# A helical minibinder against a Pseudonocardia L,D-transpeptidase

The site on this target, an L,D-transpeptidase family protein from Pseudonocardia, poses a problem of mixed chemistry. Aromatic side chains lie among charged ones, next to glycine-containing loops that offer mostly backbone. A binder has to cover the nonpolar surfaces without stranding polar groups, its own or the target's.

Target sequence: MVGPPRAFPLAVLAVAVLGTGNAHAQPAPPTPALIAGTPCATGYKACVSLGDQRAWLTDGAKVVSGPIDVISGGPGQETPSGNFAVEWKNKDHKSGEHKTPEGLPSPMPFAVFFAAGGIAFHEGTMDRPSAGCVRLPRAEAEKYFNILQVGDKVQVIGG

Starting 90-residue minibinder: SFIDEQLEKIFAGFPEFAKLAKQMKAYIAYKFIYEAGDEKGMEDFLIELADEMASLSEKKRRKFLKIMAEKFNKGEPPEPDEMLEMVKKV

Structure prediction before any mutation:
């Protein structure tokens, strides 16, 4: 940190200032631009609003699909909010950790994994909270699976 | 880390498969750590896979990685045991 400069003449800096078309005040950093119609920033190919229980697909600048209704994680198993990227996909995933009421591995069709701990978009029931995943109706889950690529950015906005 | 060390061995000389390496890291960690809680099993798997890869010619290593990349891109990642079978038969 440089305190007020006591060792050099102000007139020298004033001469530099007179040449300062370049010395206009540093603009404030821009507020992150949002994709119109979503709560998500530009650059995010998938956008989830936990508060609204809705999701969108985008091209990074404009909505290309949605909004659609989603079901996310329930109390104590909340879907994590933040900034993520697609890690891997599995068309016919079976969860060994989560079981059906019959005790079988829970199907996670069209799974698109994007956060640690096995958090994914996938097809599933829309009638109760998940264990953290973002459940989609079948047609939309298939669309997300086919459109999202590994590395595509995913933003999850908290409720 | 151990998984990074073994994946470096598996992908040595194949920078064009860097995307696959990231996918495999996330997938392998999921299958063994998150799903199974079996860090020893993950280590044994990675050692065996790296050893099998090291025993292959460059041509066969590239063929295996190309098959893996195709399966991962299709959203059909092989189970770890299937990966070991595939590398032994490439």
């Amino acid at each position: 940190m440089v305190g007020p400069p006591r060792a050099f003449p102000l007139a020298v800096l004033a001469v530099a200032v007179l040449g300062t078309g370049n010395a206009h005040a540093q603009p404030a950093p821009p507020t992150p631009a949002l994709i119109a119609g979503t709560p998500c920033a530009t650059g995010y190919k998938a956008c989830v609003s936990l508060g609204d229980q809705r999701a969108w697909l985008t091209d990074g600048a404009k909505v290309v699909s949605g909004p659609i209704d989603v079901i996310s994680g329930g109390p104590g198993q909340e879907t994590p909010s933040g900034n993520f990227a697609v890690e891997w996909k599995n068309k016919d995933h079976k969860s060994g950790e989560h079981k059906t009421p019959e005790g079988l591995p829970s199907p996670m069709p069209f799974a698109v994994f994007f956060a640690a701990g096995g958090i994914a978009f996938h097809e599933g029931t829309m009638d109760r909270p998940s264990a953290g995943c973002v459940r989609l109706p079948r047609a939309e889950a298939e669309k997300y699976f086919n459109i999202l690529q590994v590395g595509d950015k995913v933003q999850v906005i908290g409720g | 880390s151990f998984i990074d060390e073994q994946l470096e061995k598996i992908f040595a000389g194949f920078p064009e498969f860097a995307k696959l390496a990231k996918q495999m890291k996330a997938y392998i960690a999921y299958k063994f750590i998150y799903e199974a809680g079996d860090e020893k099993g993950m280590e044994d798997f990675l050692i065996e896979l790296a050893d099998e890869m090291a025993s292959l010619s460059e041509k066969k290593r590239r063929k295996f990685l190309k098959i893996m990349a195709e399966k991962f891109n299709k959203g059909e990642p092989p189970e770890p045991d299937e990966m070991l079978e595939m590398v032994k038969k490439v």

All structures and effects on binding here are a prediction model's estimates, and none has been measured.

The starting binder meets the target mainly through helix 2. Its Lys19 and Gln23 lie against target Val150, Ala26 against Glu87, and Tyr27 and Tyr30 against Trp88, while Tyr34 and Glu35 reach the loops containing Gly117 and Gly96. A binder loop adds Gly75 and Pro77, beside target Lys91 and Trp88. Each trial alters the template, meaning the best design so far.

## Trial 1: A26P and Y30E

A26P with Y30E, compared with the starting design, is predicted to enhance affinity. Ala26 touches only target Glu87, whereas Pro26 also reaches Trp88, as binder Gln23 now does. Tyr30 lies against target Trp88, His93, Phe113 and Gly118 and hydrogen-bonds to His93. The smaller Glu30 keeps Trp88 and bonds to the Gly118 backbone, while binder Tyr34 loses its Glu97 packing and Gly117 bond.

Proline usually strains a helix, but here its ring may improve the fit around Trp88. The credit cannot be divided, and both changes enter the template.

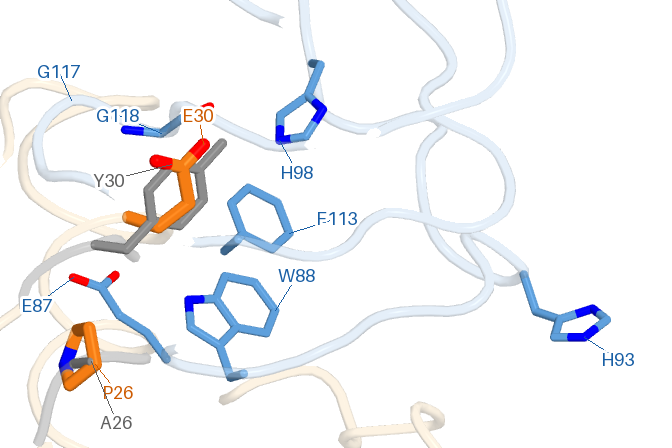
Y30E and A26P near target Glu87, Trp88, His93 and Gly118, with old side chains in gray, new ones in orange and target residues in blue. These views use one predicted model apiece and draw its polar contacts as dashes; the discussion ignores those that don't recur across predictions.

## Trial 2: K19N and P78L

With K19N and P78L in place, predicted binding is about the same as the template's. The long Lys19 side chain rests on target Val150, which the shorter Asn19 only grazes. Binder position 78 has no stable contact as either residue. The Lys19 contact therefore seems to contribute little, and the template stays.

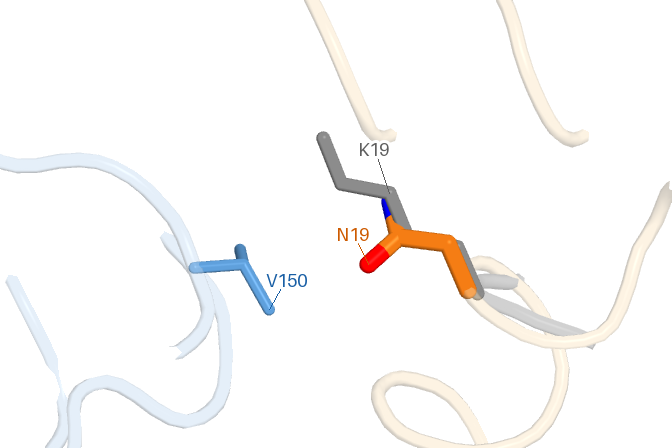
K19N beside target Val150.

## Trial 3: P26S and E30Y

Relative to the template, P26S with E30Y makes the modelled interaction weaker. Tyr30 recovers its original contacts, including the bond to target His93. Ser26, however, touches only Glu87, and binder Gln23 also leaves Trp88. Restoring the large aromatic apparently does not make up for losing the Pro26 and Glu30 arrangement, so the template is kept.

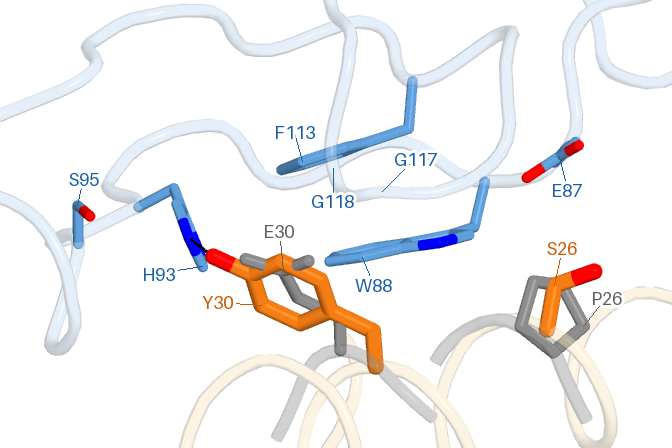
E30Y and P26S with target Glu87, Trp88, His93 and Phe113.

## Trial 4: Q23R and E30L

Q23R with E30L is expected to make a far poorer binder than the template. The variant cannot be placed reliably on the target, so its contacts are unknown. Arginine adds length and charge where Gln23 meets target Trp88 and Val150, and leucine cannot form Glu30's side-chain bond to the Gly118 backbone. Either could be responsible, and neither is kept.

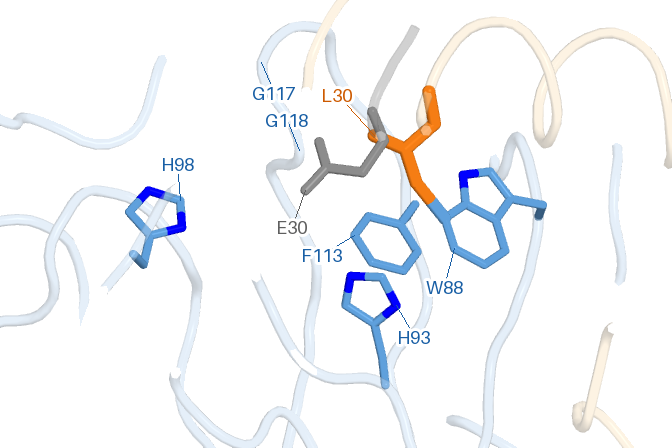
E30L among target Trp88, His93, Phe113 and Gly118.

## Trial 5: Y27M and P77W

For Y27M with P77W, the predicted verdict is a severely impaired binder. Met27 still touches target Trp88. Trp77 does too, and replaces proline's packing on target Asn90 with a backbone hydrogen bond, while binder Lys31 gains a bond to the Lys94 backbone. These contacts do not explain the drop. Losing a flat ring at 27 or a loop-stiffening proline at 77 might, and the template retains both.

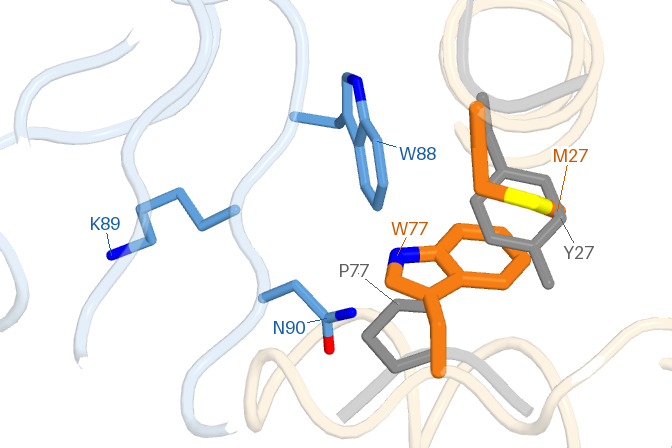
P77W and Y27M near target Trp88, Lys89 and Asn90.

## Trial 6: E39Y and R62K

E39Y with R62K, compared with the template, is predicted to enhance affinity. These positions, in binder helices 3 and 4, make no lasting target contact before or after. Elsewhere, binder Glu30 gains a hydrogen bond to target His93, a natural partner for a carboxylate. The effect is presumably indirect, perhaps a shift in how helix 2 is presented. Both changes are carried forward.

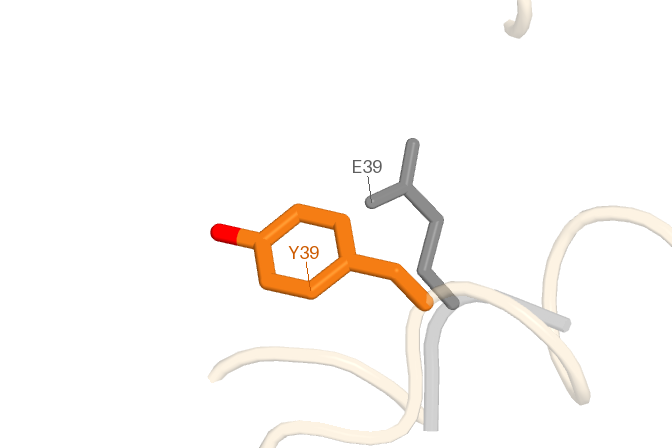
E39Y, with no target residue close enough to be drawn.

## Trial 7: Y27S and Y34R

With Y27S and Y34R in place, predicted binding is far weaker than the template's, and no dependable bound structure emerges. In the template, Tyr27 covers target Trp88, while Tyr34 lies against Ala116 and Gly117 and again bonds to the Gly117 backbone. Serine is probably too small for the first role, and flexible, charged arginine may suit the second poorly. Both tyrosines stay.

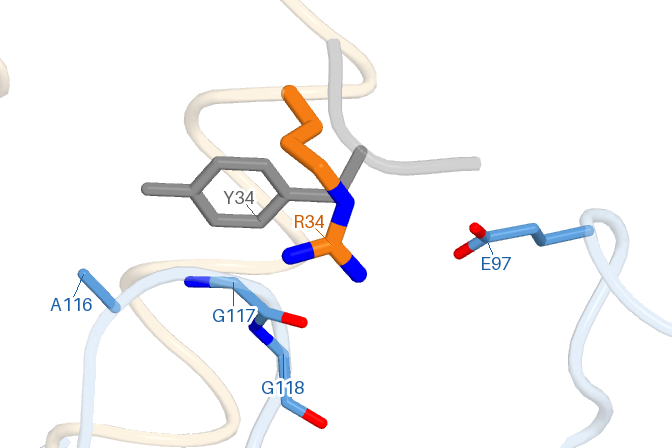
Y34R, laid onto the earlier design's pose, near target Glu97, Ala116, Gly117 and Gly118.

## Trial 8: E35Q and M83I

Relative to the template, E35Q with M83I makes the computed interaction stronger. Glu35 bonds to target His93 and rests against Ser95 and Gly96. Gln35 keeps the His93 bond and Ser95 contact and adds hydrogen bonds to the Lys94 and Gly96 backbone. Binder Tyr34 also reaches Gly118.

An amide both donates and accepts hydrogen bonds, so it can pair with backbone carbonyls as a carboxylate cannot. That makes Gln35 the likelier cause, since position 83 in helix 5 has no steady target contact, but it is not isolated. Both changes join the template.

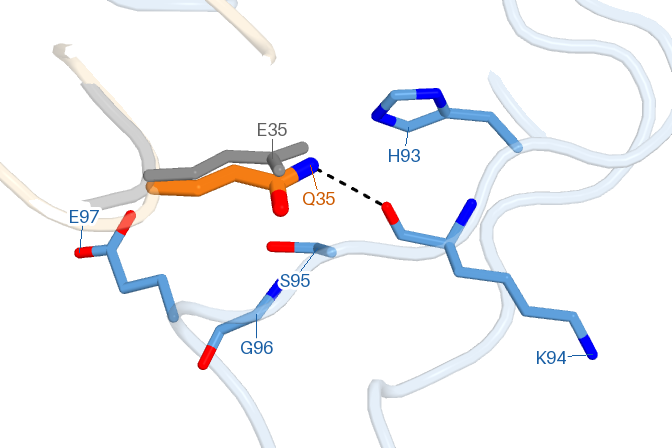
E35Q beside target His93, Lys94, Ser95 and Gly96.

## Trial 9: E30D and K31L

E30D with K31L is predicted to make a much poorer binder than the template. Glu30 by now contacts target Trp88, His93 and Phe113. Asp30, one methylene shorter, only brushes His93 and loses the hydrogen bond. Leu31 gives up lysine's marginal contacts, and binder Tyr34 loses Ala116, Gly118 and its Gly117 bond. Charge without reach seems insufficient at 30, although K31L may share the blame. Neither is adopted.

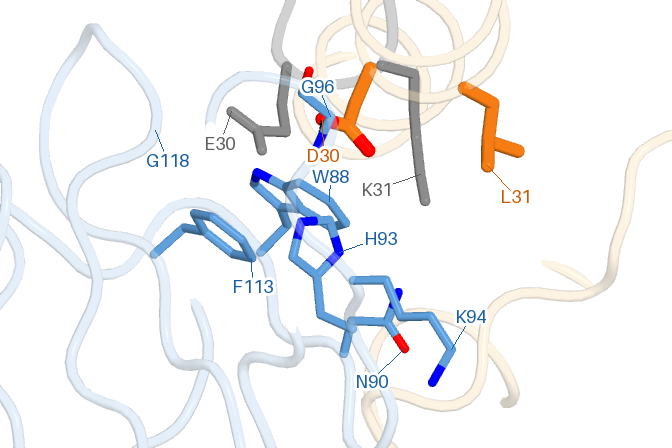
E30D and K31L near target Trp88, Asn90, His93 and Phe113.

## Trial 10: P26K and E76R

The P26K and E76R variant is predicted to be badly impaired, with no trustworthy placement on the target. Lysine could in principle pair with target Glu87, but may be too long for the space Pro26 fills beside Trp88. Binder Glu76 sits at the fringe of target Lys89 and Lys91, where arginine could be repelled. The template is unchanged.

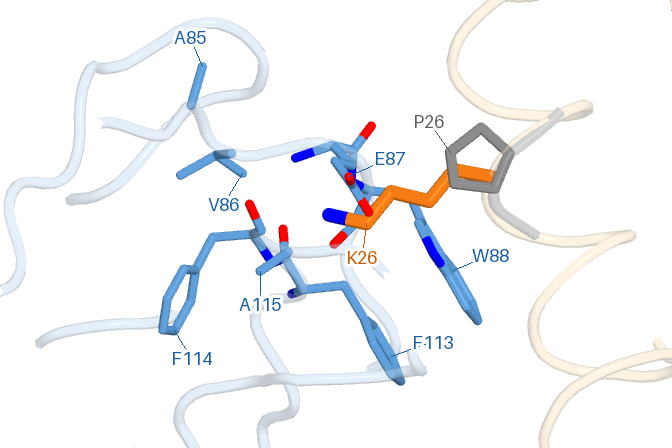
P26K, laid onto the earlier design's pose, near target Glu87, Trp88 and Phe113.

## Trial 11: P26A and Q35E

P26A with Q35E, compared with the template, is predicted to reduce affinity sharply. Both restore starting residues. Ala26, like serine earlier, touches target Glu87 but misses Trp88. Glu35 keeps bonds to His93 and the Gly96 backbone and gains contact with Glu97, but loses the Lys94 bond. Binder Glu30 also parts from His93, and Tyr34 loses its Gly117 bond. The new contact brings two acidic residues together and may be no benefit. Pro26 and Gln35 stay.

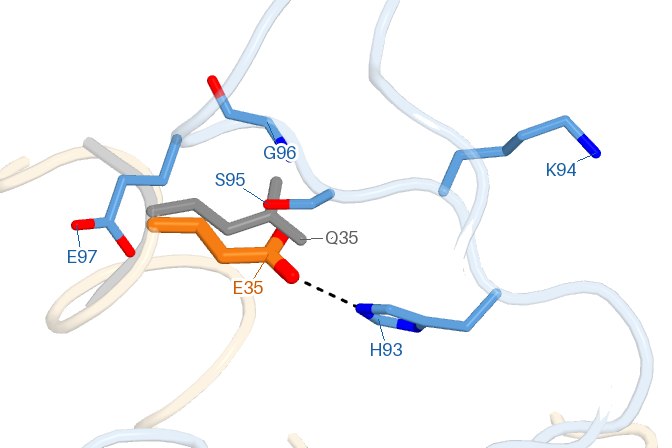
Q35E with target His93, Lys94, Gly96 and Glu97.

## Trial 12: Y27F and G75A

With Y27F and G75A in place, modelled binding is far weaker than the template's. Phe27 still meets target Trp88. Ala75 keeps glycine's backbone bond to target Lys91 and adds contact with Lys89 and Phe145. Further away, binder Tyr34 loses Ala116 and Gln35 loses Ser95. The added methyl may displace the binder, or the tyrosine hydroxyl may matter in a way the contacts do not show. Both changes are dropped.

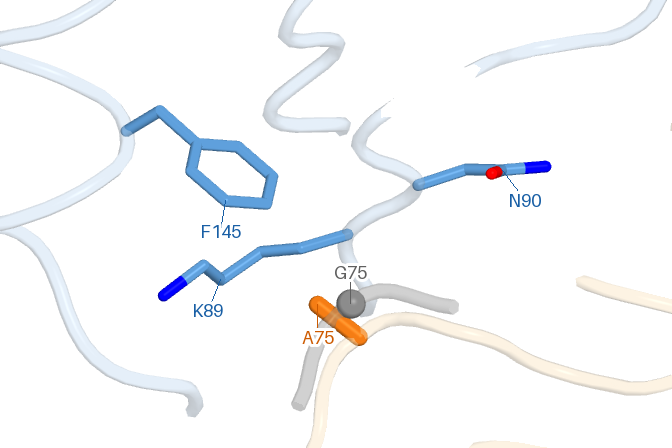
G75A beside target Lys89, Asn90 and Phe145.

## Trial 13: Q23N and Y34I

Relative to the template, Q23N with Y34I makes the predicted interaction much weaker. The shorter Asn23 touches target Glu87 instead of Trp88 and Val150. Ile34 keeps only Gly117, without the backbone bond, and binder Gln35 loses Ser95. Branched isoleucine probably cannot lie along this loop as a flat ring can, and it has no hydroxyl. The template stands.

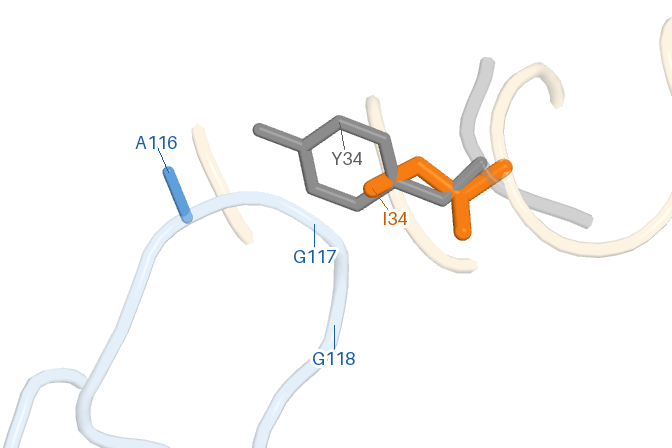
Y34I against target Ala116, Gly117 and Gly118.

## Trial 14: Q23M and P77K

Q23M with P77K is expected to make a far poorer binder than the template, and the bound arrangement is too uncertain to read. Methionine roughly matches Gln23 in length beside target Trp88 and Val150, but lacks its amide. Lysine replaces the rigid Pro77, which rests on Trp88 and Asn90, with a flexible cation near target lysines. Either might matter, and neither goes forward.

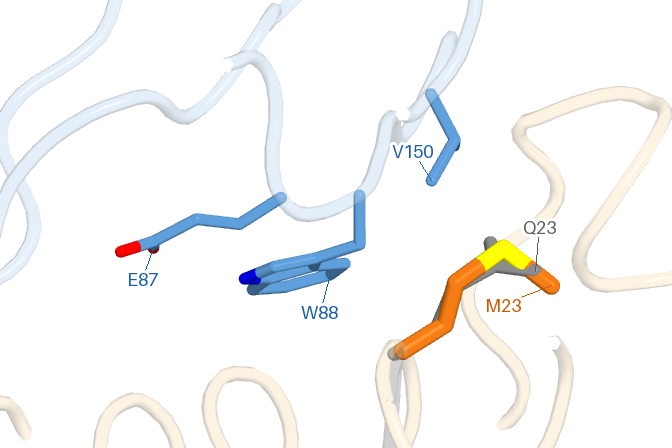
Q23M, laid onto the earlier design's pose, near target Glu87, Trp88 and Val150.

## Trial 15: E30Y and Q35E

For E30Y with Q35E, the computed verdict is a greatly impaired binder. Tyr30 makes the same contacts as Glu30 and adds target Gly118. Glu35, however, retains only the Gly96 backbone bond, and binder Gln23 leaves Trp88. That last loss occurs even with Pro26 present, suggesting that the bulky Tyr30 shifts helix 2. The template is retained.

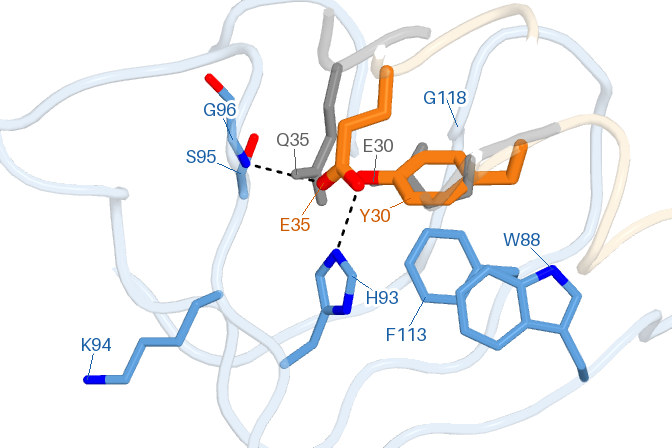
E30Y and Q35E near target Trp88, His93, Lys94 and Gly96.

## Trial 16: Q23F and Y34T

Q23F with Y34T, compared with the template, is predicted to reduce affinity greatly, leaving no reliable model of the complex. Phenylalanine may crowd the place where Gln23 meets target Trp88 and Val150, and threonine is probably too short to reproduce Tyr34's bond to Gly117. Neither is kept.

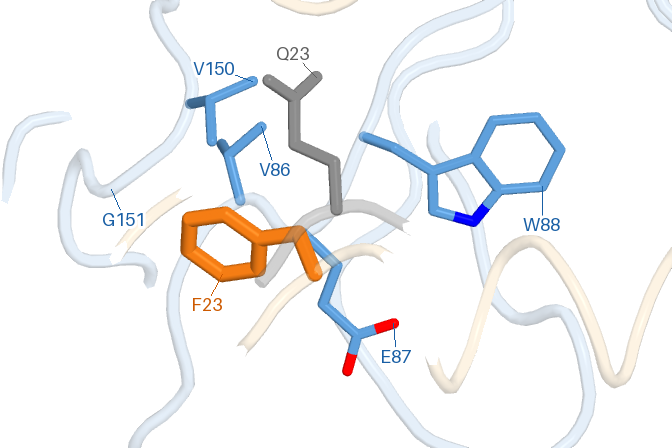
Q23F near target Glu87, Trp88 and Val150.

## The best design and what the target wants

The best design is the template from trial 8, carrying A26P, Y30E, E35Q, E39Y, R62K and M83I. It is predicted to bind far better than the start, with a confidently modelled interface.

Final sequence: SFIDEQLEKIFAGFPEFAKLAKQMKPYIAEKFIYQAGDYKGMEDFLIELADEMASLSEKKRKKFLKIMAEKFNKGEPPEPDEILEMVKKV

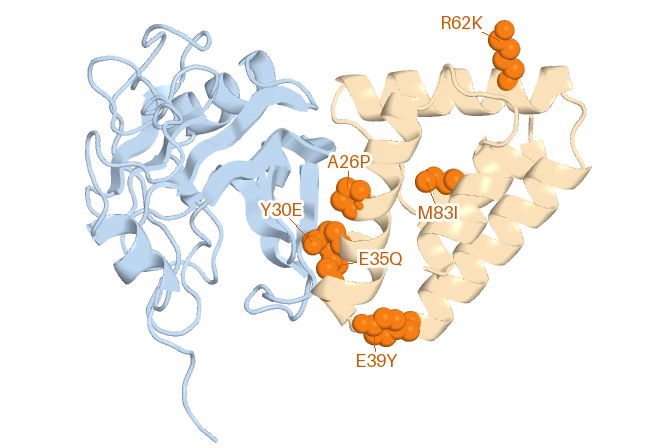
The whole final complex, with the target in pale blue, the binder in pale orange and side chains that differ from the start as orange spheres.

Because every change came with a partner, preferences at single positions are inferences. The predictions favor surrounding target Trp88 with binder Gln23, the compact rings of Pro26 and Pro77, and aromatic Tyr27. They favor a glutamate at 30 long enough to bond to target His93, a tyrosine at 34 for the Ala116 to Gly118 loop, and a glutamine amide at 35 for His93 and the Lys94 and Gly96 backbone. Gly75 bonds to the target's Lys91 backbone and is best left small.

Binder positions 19 and 78 appear tolerant, and changes outside the interface may help indirectly. The predictions argue against shortening the side chains at 23, 30 or 34, returning to an acid at 35, adding positive charge at 23, 26, 34, 76 or 77, or replacing Tyr27. Extra bulk deserves caution too, since several variants gain contacts and are still predicted to bind less well.